The target is N-(5'-phosphoribosyl)anthranilate isomerase from Verrucomicrobiota.

Target sequence: MIAGIRVKVCGLRSLVDAEAADAVGADYLGFILYPKSPRCISLEQFRSLLPRLPPRQKVAVSVEPRPEEVGEWLATGFDQIQVHFRPETPVATVAAWAAAAPGKLWLAPKVPAGTAWRPEWLSAAGTLLVDTYHAAGFGGSGQTGDWSDYARCRGEHPGHHWILAGGLGPENVARALAVSGARWIDVNSGVESAPGVKDAAKIRQLAASIRQHASGGNAPPF

Starting minibinder sequence: SSIAEEYLYELELLGDYKVVEQFEKFVEKKGKPDDFTEEDIDEFLKQVEEDAENSSSSSSSSQ

Co-folded model of the target and the binder:
Amino acid sequence: MIAGIRVKVCGLRSLVDAEAADAVGADYLGFILYPKSPRCISLEQFRSLLPRLPPRQKVAVSVEPRPEEVGEWLATGFDQIQVHFRPETPVATVAAWAAAAPGKLWLAPKVPAGTAWRPEWLSAAGTLLVDTYHAAGFGGSGQTGDWSDYARCRGEHPGHHWILAGGLGPENVARALAVSGARWIDVNSGVESAPGVKDAAKIRQLAASIRQHASGGNAPPF
Amino acid sequence: SSIAEEYLYELELLGDYKVVEQFEKFVEKKGKPDDFTEEDIDEFLKQVEEDAENSSSSSSSSQ
């Protein structure tokens, strides 16, 4: 936790990068298991890292996995399962993911800002991720609207845990926290030097920006 | 639609928009998106990995 904010660093592929995330107080270490991502790590690579990884929660991240894969990832040693999916995904598929990962499923549907979250998603997972990344670049006015939409989602469903994601990094995280009221964030590309390669200096700058926000605003982190 | 279009959508599901842009340029260089194959995706991923490795070891020599 960094100044009362839960932090996940996602897209990790090496022990060095996992240690950089741990050093700043990240709560979750994210590993992408979608084979066609340049940030992908194989299960064999994860198993080789696992005995040496910091004692943080390990999150398996994928796109529309088979339910059998979800069970395999838990058996491998992941603590949480984060699923990215299209909103057209059948109810039965979402239910099957939940059944494969009881109490450990995180859902990340790709939906526009303002979208009402479906009862089947809310019943399947206690933890939901809002991805706010846009091509408008950092600090754009579209990003601010998406951070306000996160606040709407959390306000409408206060019984759930909400993760703010999408292009967060040292230069925008303080404003993202102020606008969204987020207490749990996910970072990936915003702390990289290249896809799948973290930048330890950017990770430290992110943590410093979070701490500075907490002290300068005098409001509790959300 | 095509293999290329489905792959772009899956990258968007992950929020991988910098990689989406890189892949769009790769598809343009290769020609028609309807002729795109899984092996072309593998080639693209190798290129991204090579670029990332060169960036981490030396910012000036990348290729």

Every structure and outcome here is a computed prediction, untested by experiment.

## Step 1: Leu13Asn + Glu49Tyr

We begin with Leu13Asn + Glu49Tyr: predicted to be a far worse binder. Leu13, on the binder's first helix, nestles against target Val63, Phe85, Arg86 and Lys110, while Glu49 only grazes the target. The variant cannot be placed reliably, but I suspect that small, polar asparagine fills leucine's space poorly. The starting design remains the running best.

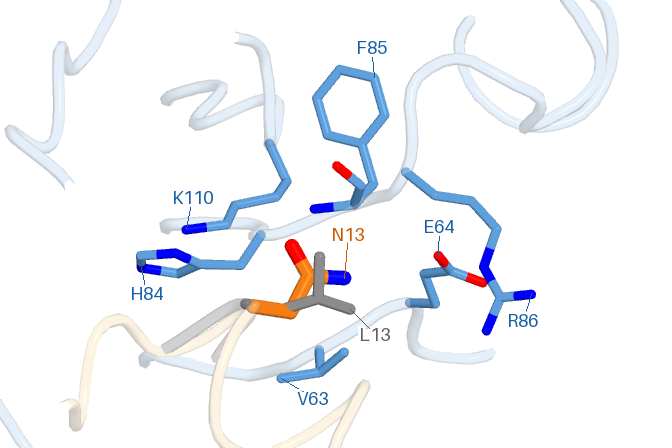
Leu13Asn, with the old side chain gray, the new one orange, and target residues including Val63, Phe85 and Lys110 blue. Dashes in these pictures mark polar contacts in a single prediction; the text goes by what most predictions agree on, which may be fewer bonds.

## Step 2: Glu10Met + Asp16Leu + Glu49Asp

After Glu10Met + Asp16Leu + Glu49Asp, the binder is predicted to hold on more loosely than the running best. Met10 still touches target Tyr34 and Val63 but loses the hydrogen bond to Tyr34. In the binder's loop, Leu16 trades a salt bridge with target Arg39 for simple packing, and Asp49 makes no lasting contact. Giving up two polar interactions may be the cost.

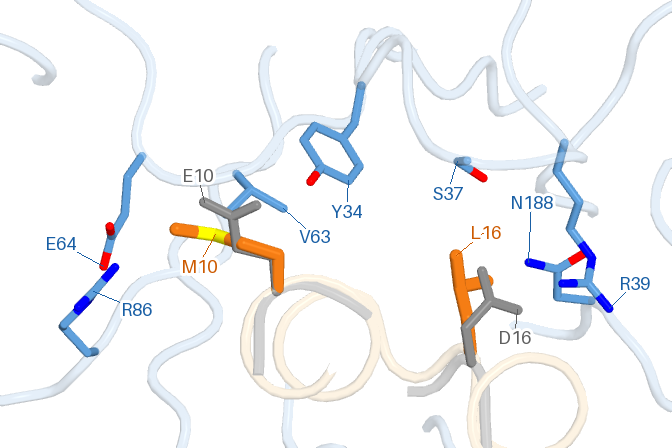
Glu10Met + Asp16Leu, with target Tyr34, Arg39 and Val63.

## Step 3: Tyr9Gln + Asp16Ile

Against the running best, Tyr9Gln + Asp16Ile loses heavily on predicted affinity. There is no trustworthy complex to inspect. Binder Tyr9 normally rests on target Arg86, and isoleucine cannot reproduce Asp16's salt bridge, so either replacement could be responsible.

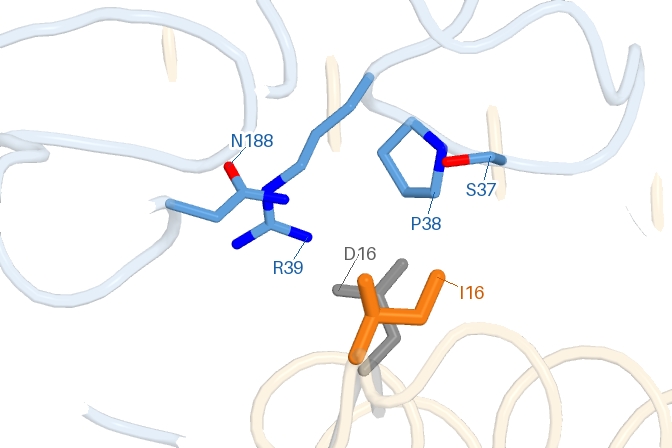
Asp16Ile beside target Pro38 and Arg39.

## Step 4: Glu10Gln + Ile41Glu

Introduce Glu10Gln + Ile41Glu and you get a decline in predicted binding. Gln10 loses the hydrogen bond to target Tyr34 and the contact with Val63. On the binder's third helix, Glu41 gains a salt bridge to target Lys36, but binder Glu38 loses its own. The new bridge seems merely to displace the old.

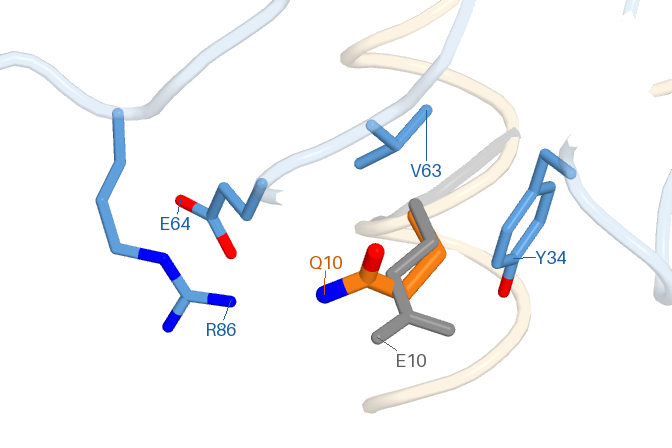
Glu10Gln near target Tyr34 and Val63.

## Step 5: Tyr7Ala + Val48Trp

The prediction is that Tyr7Ala + Val48Trp greatly weakens binding. Binder Tyr7 lies against target Lys36 and hydrogen-bonds to its backbone, while binder Val48 meets target Pro38 and Pro195. Alanine cannot make that bond, and tryptophan may crowd the prolines, though without a dependable structure this remains inference.

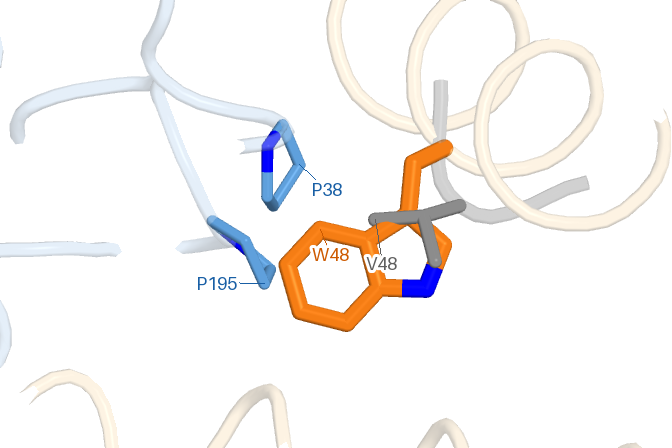
Val48Trp, with target Pro38 and Pro195.

## Step 6: Leu13Ile + Leu45Met

Next, Leu13Ile + Leu45Met: a worse binder, by prediction. Ile13 keeps the backbone hydrogen bond to target His84 but loses touch with Val63 and Arg86. Binder Met45 keeps target Lys36 and loses Pro38. Both replacements are hydrophobic, which suggests that shape matters too.

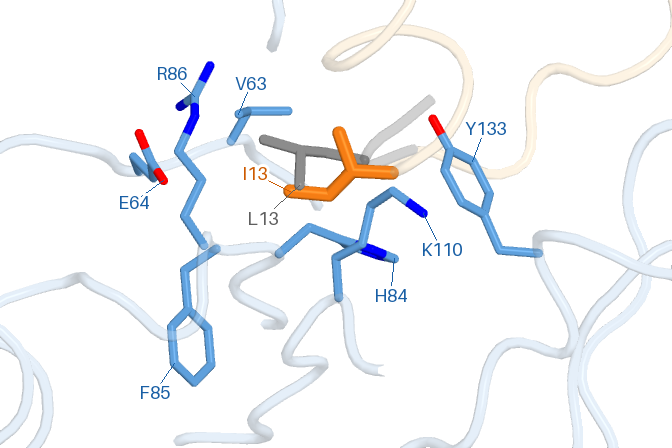
Leu13Ile among target Val63, His84, Phe85 and Arg86.

## Step 7: Glu6Gln + Leu11Pro

After Glu6Gln + Leu11Pro, the modelled grip is far looser than that of the running best. No clear binding arrangement emerges. Neutral glutamine cannot keep Glu6's salt bridge to target Arg86. Binder Leu11 only brushes target Lys36, but proline there could distort the first helix.

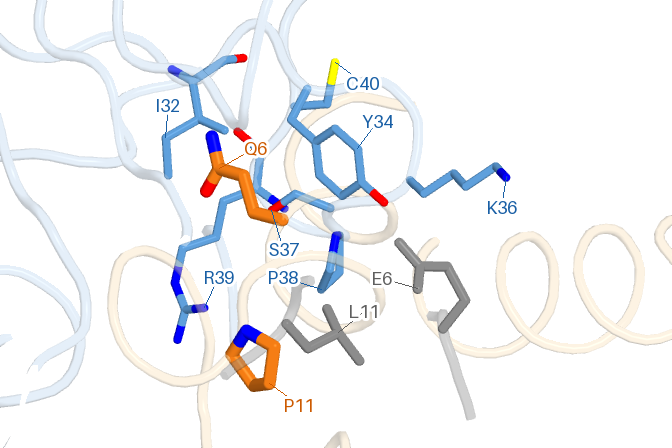
Glu6Gln + Leu11Pro laid onto the earlier design's pose, with target Tyr34, Lys36 and Pro38.

## Step 8: Glu10Phe + Tyr17Phe

Against the running best, Glu10Phe + Tyr17Phe loses on computed affinity. Phe10 preserves packing but drops the hydrogen bond to target Tyr34. On the binder's second helix, Phe17 touches target Tyr133 and now Phe138, but lacks the hydroxyl that bonds to Lys110. Apparently neither this packing nor a new bridge from binder Asp42 to target Lys36 compensates.

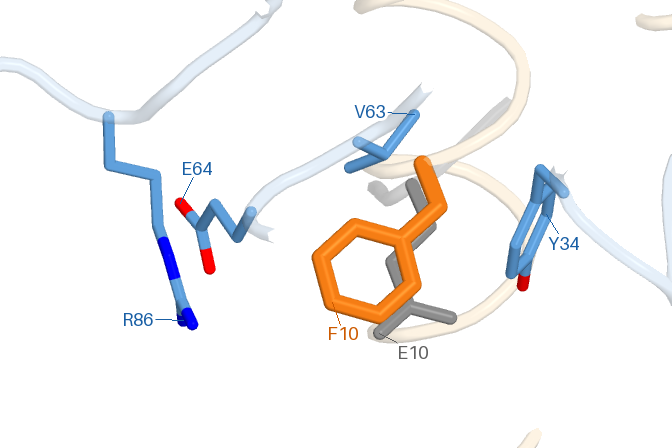
Glu10Phe beside target Tyr34 and Val63.

## Step 9: Glu10His + Val20Ala + Glu38Asp

Introduce Glu10His + Val20Ala + Glu38Asp and you get essentially no shift in predicted binding. His10 preserves glutamate's packing and its hydrogen bond to target Tyr34. Binder position 20 has no lasting contact either way, and the shorter Asp38 hardly reaches target Lys36, hinting that this bridge is dispensable. We keep the starting design.

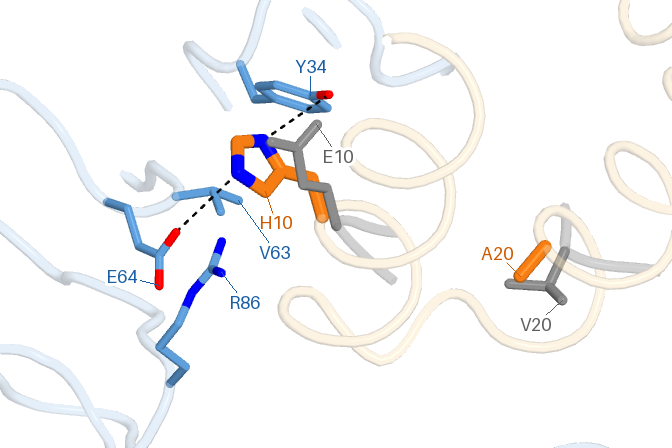
Glu10His + Val20Ala, with target Tyr34, Val63 and Glu64.

## Step 10: Tyr7Trp + Ser55Phe

The expectation is that Tyr7Trp + Ser55Phe weakens binding. Trp7 retains both interactions with target Lys36, and binder Phe55 gains contact with target Ser193. Binder Glu10 now sits near target Glu64, a possible repulsion, but the contacts don't clearly explain the result.

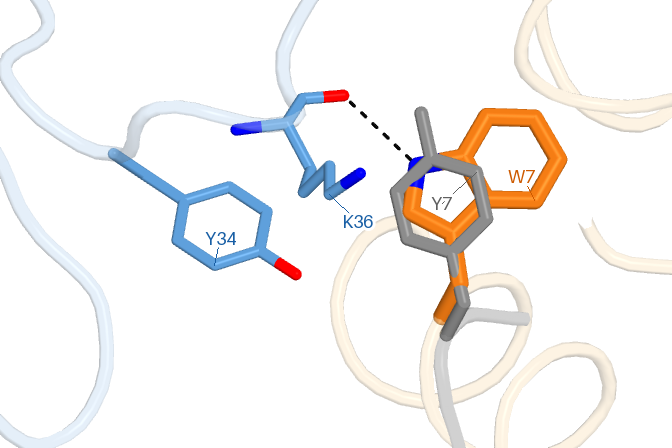
Tyr7Trp beside target Tyr34 and Lys36.

## Step 11: Leu14Tyr + Ile41Phe + Leu45Met

Now Leu14Tyr + Ile41Phe + Leu45Met: computed to be a much worse binder. Binder Leu14 fits against target Tyr34, Val63 and His84, where tyrosine may be too bulky. With no credible placement for the variant, we can't separate that from the two third-helix replacements.

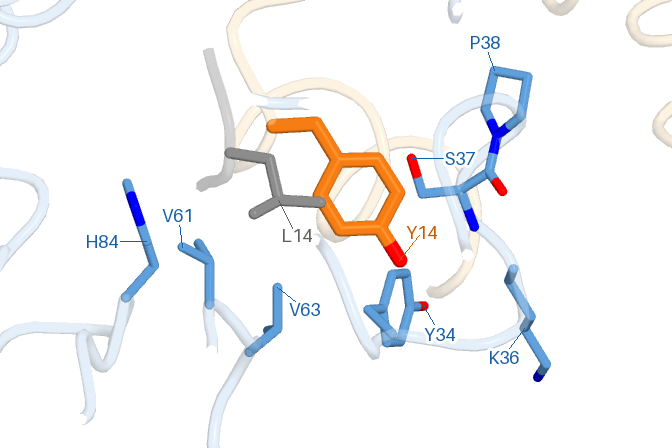
Leu14Tyr laid onto the earlier design's pose, among target Tyr34, Val63 and His84.

## Step 12: Asp16Pro + Ala52His

After Asp16Pro + Ala52His, the binder is expected to hold on far more loosely than the running best. Its position on the target is uncertain. Proline removes the charge that pairs with target Arg39 and constrains the loop, while histidine adds bulk where binder Ala52 skims target Ala194, Pro195 and Val197. Either could hurt.

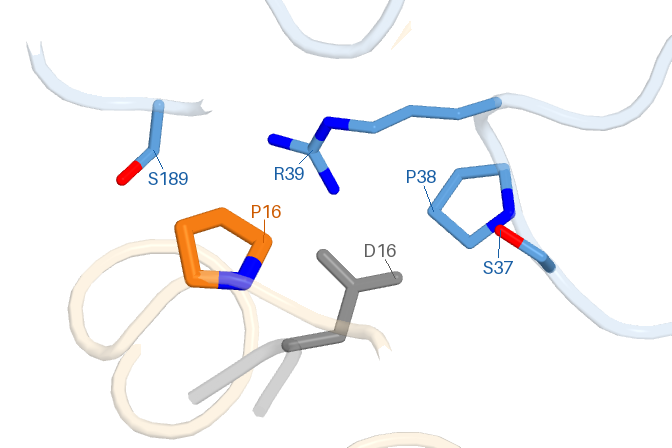
Asp16Pro near target Pro38 and Arg39.

## Step 13: Glu6Asp + Glu38Arg + Ala52Val

Against the running best, Glu6Asp + Glu38Arg + Ala52Val loses on predicted affinity. The shorter Asp6 no longer reaches target Arg86, and binder Arg38 puts a positive charge beside target Lys36. Those changes plausibly outweigh Val52's closer contact with target Ala194.

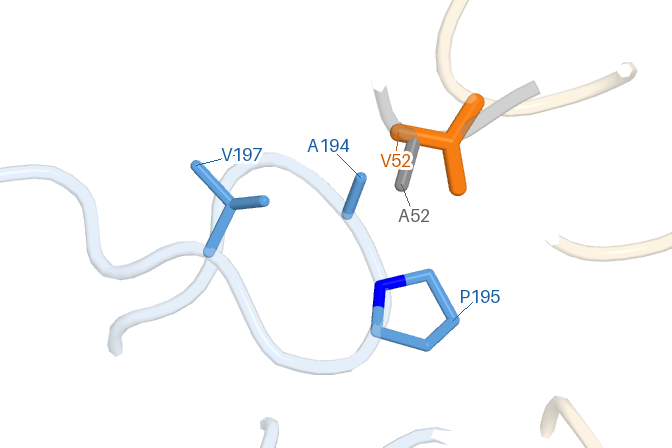
Ala52Val, with target Ala194, Pro195 and Val197.

## Step 14: Leu8Ile + Glu10His + Ser61Leu

Introduce Leu8Ile + Glu10His + Ser61Leu and you get an improvement in predicted binding. His10 again keeps glutamate's contacts, while binder positions 8 and 61 have no stable contact before or after. Elsewhere, binder Tyr7, Leu13 and Tyr17 gain packing against target Tyr34, Glu64 and His134, respectively. Since histidine also appears in step 9's tie, we can't credit it alone. All three replacements enter the running best.

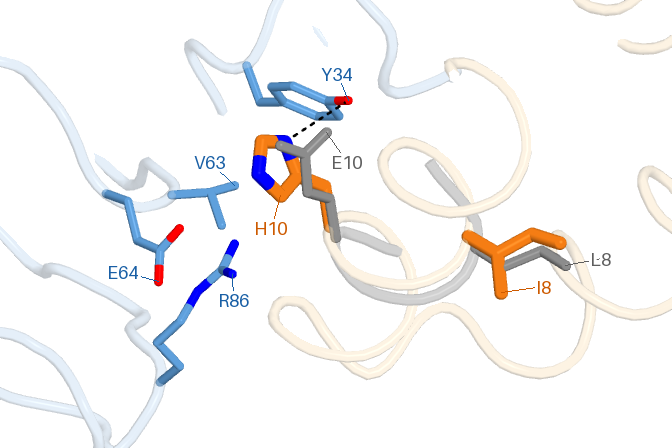
Leu8Ile + Glu10His, with target Tyr34, Val63 and Glu64.

## Step 15: Tyr9Ile + Ser55Asn

The prediction is that Tyr9Ile + Ser55Asn strengthens binding. Ile9 rests on target Arg86 as tyrosine does, and binder Asn55 gives up a faint contact with target Ser193. These contacts don't explain the gain. Both replacements carry forward.

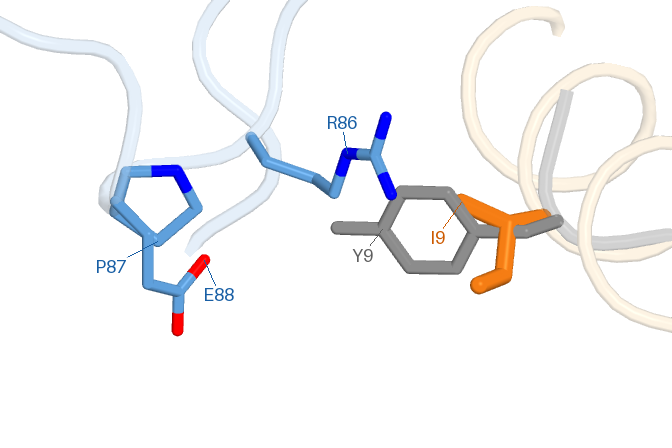
Tyr9Ile beside target Arg86, Pro87 and Glu88.

## Step 16: His10Lys + Val19Gln

Now His10Lys + Val19Gln: predicted to be a better binder. Lys10 loses the hydrogen bond to target Tyr34 but still lies against Tyr34 and Val63, and forms a salt bridge with target Glu64, despite positive Arg86 nearby. Binder Gln19 keeps valine's contact with target Pro38 and adds a hydrogen bond to Arg39. Either new polar interaction could account for the gain, and both replacements stay.

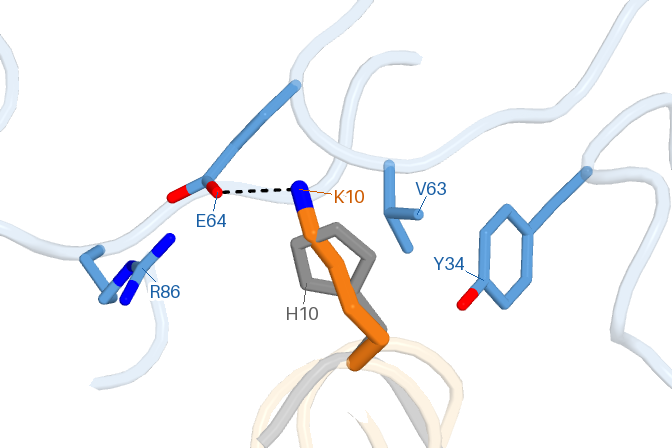
His10Lys among target Tyr34, Val63, Glu64 and Arg86.

## What the predictions favor

The overall best design carries Leu8Ile + Tyr9Ile + Glu10Lys + Val19Gln + Ser55Asn + Ser61Leu, and is predicted to bind far better than the start, with a confidently modelled interface.

Final sequence: SSIAEEYIIKLELLGDYKQVEQFEKFVEKKGKPDDFTEEDIDEFLKQVEEDAENNSSSSSLSQ

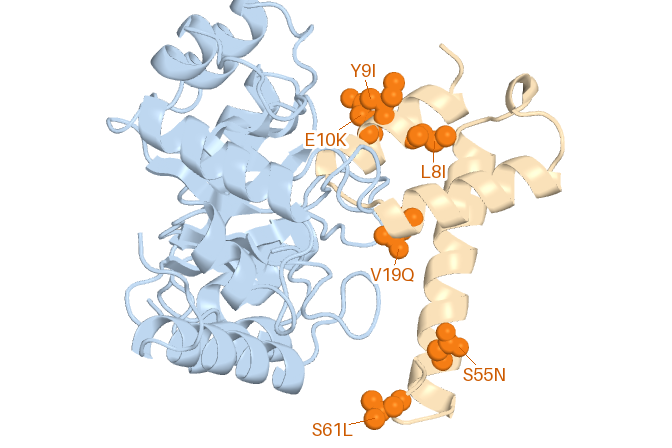
The whole final complex, with the target pale blue, the binder pale orange and side chains that differ from the start as orange spheres.

So what does this target want? Replacements always come in groups here, so each lesson is an inference. The predictions favor a first helix with leucines at 13 and 14, covering the patch around target Val63, His84 and Phe85. Beside them, binder Tyr7 engages target Tyr34 and Lys36, while binder Glu6 and Ile9 meet target Arg86. Position 10 seems to need both packing and a polar partner, as lysine finds in target Glu64.

Further along, they favor binder Asp16 and Gln19 facing target Arg39, and binder Tyr17 hydrogen-bonding to target Lys110. On the third helix, hydrophobic Ile41 and Leu45 and acidic Asp42 gather around target Lys36.

They disfavor trading polar bonds for packing alone, reshaping Leu13, and putting large aromatics at 14 or 48. Variants with proline at 11 or 16, or a positive charge beside target Lys36, are also predicted to bind more weakly.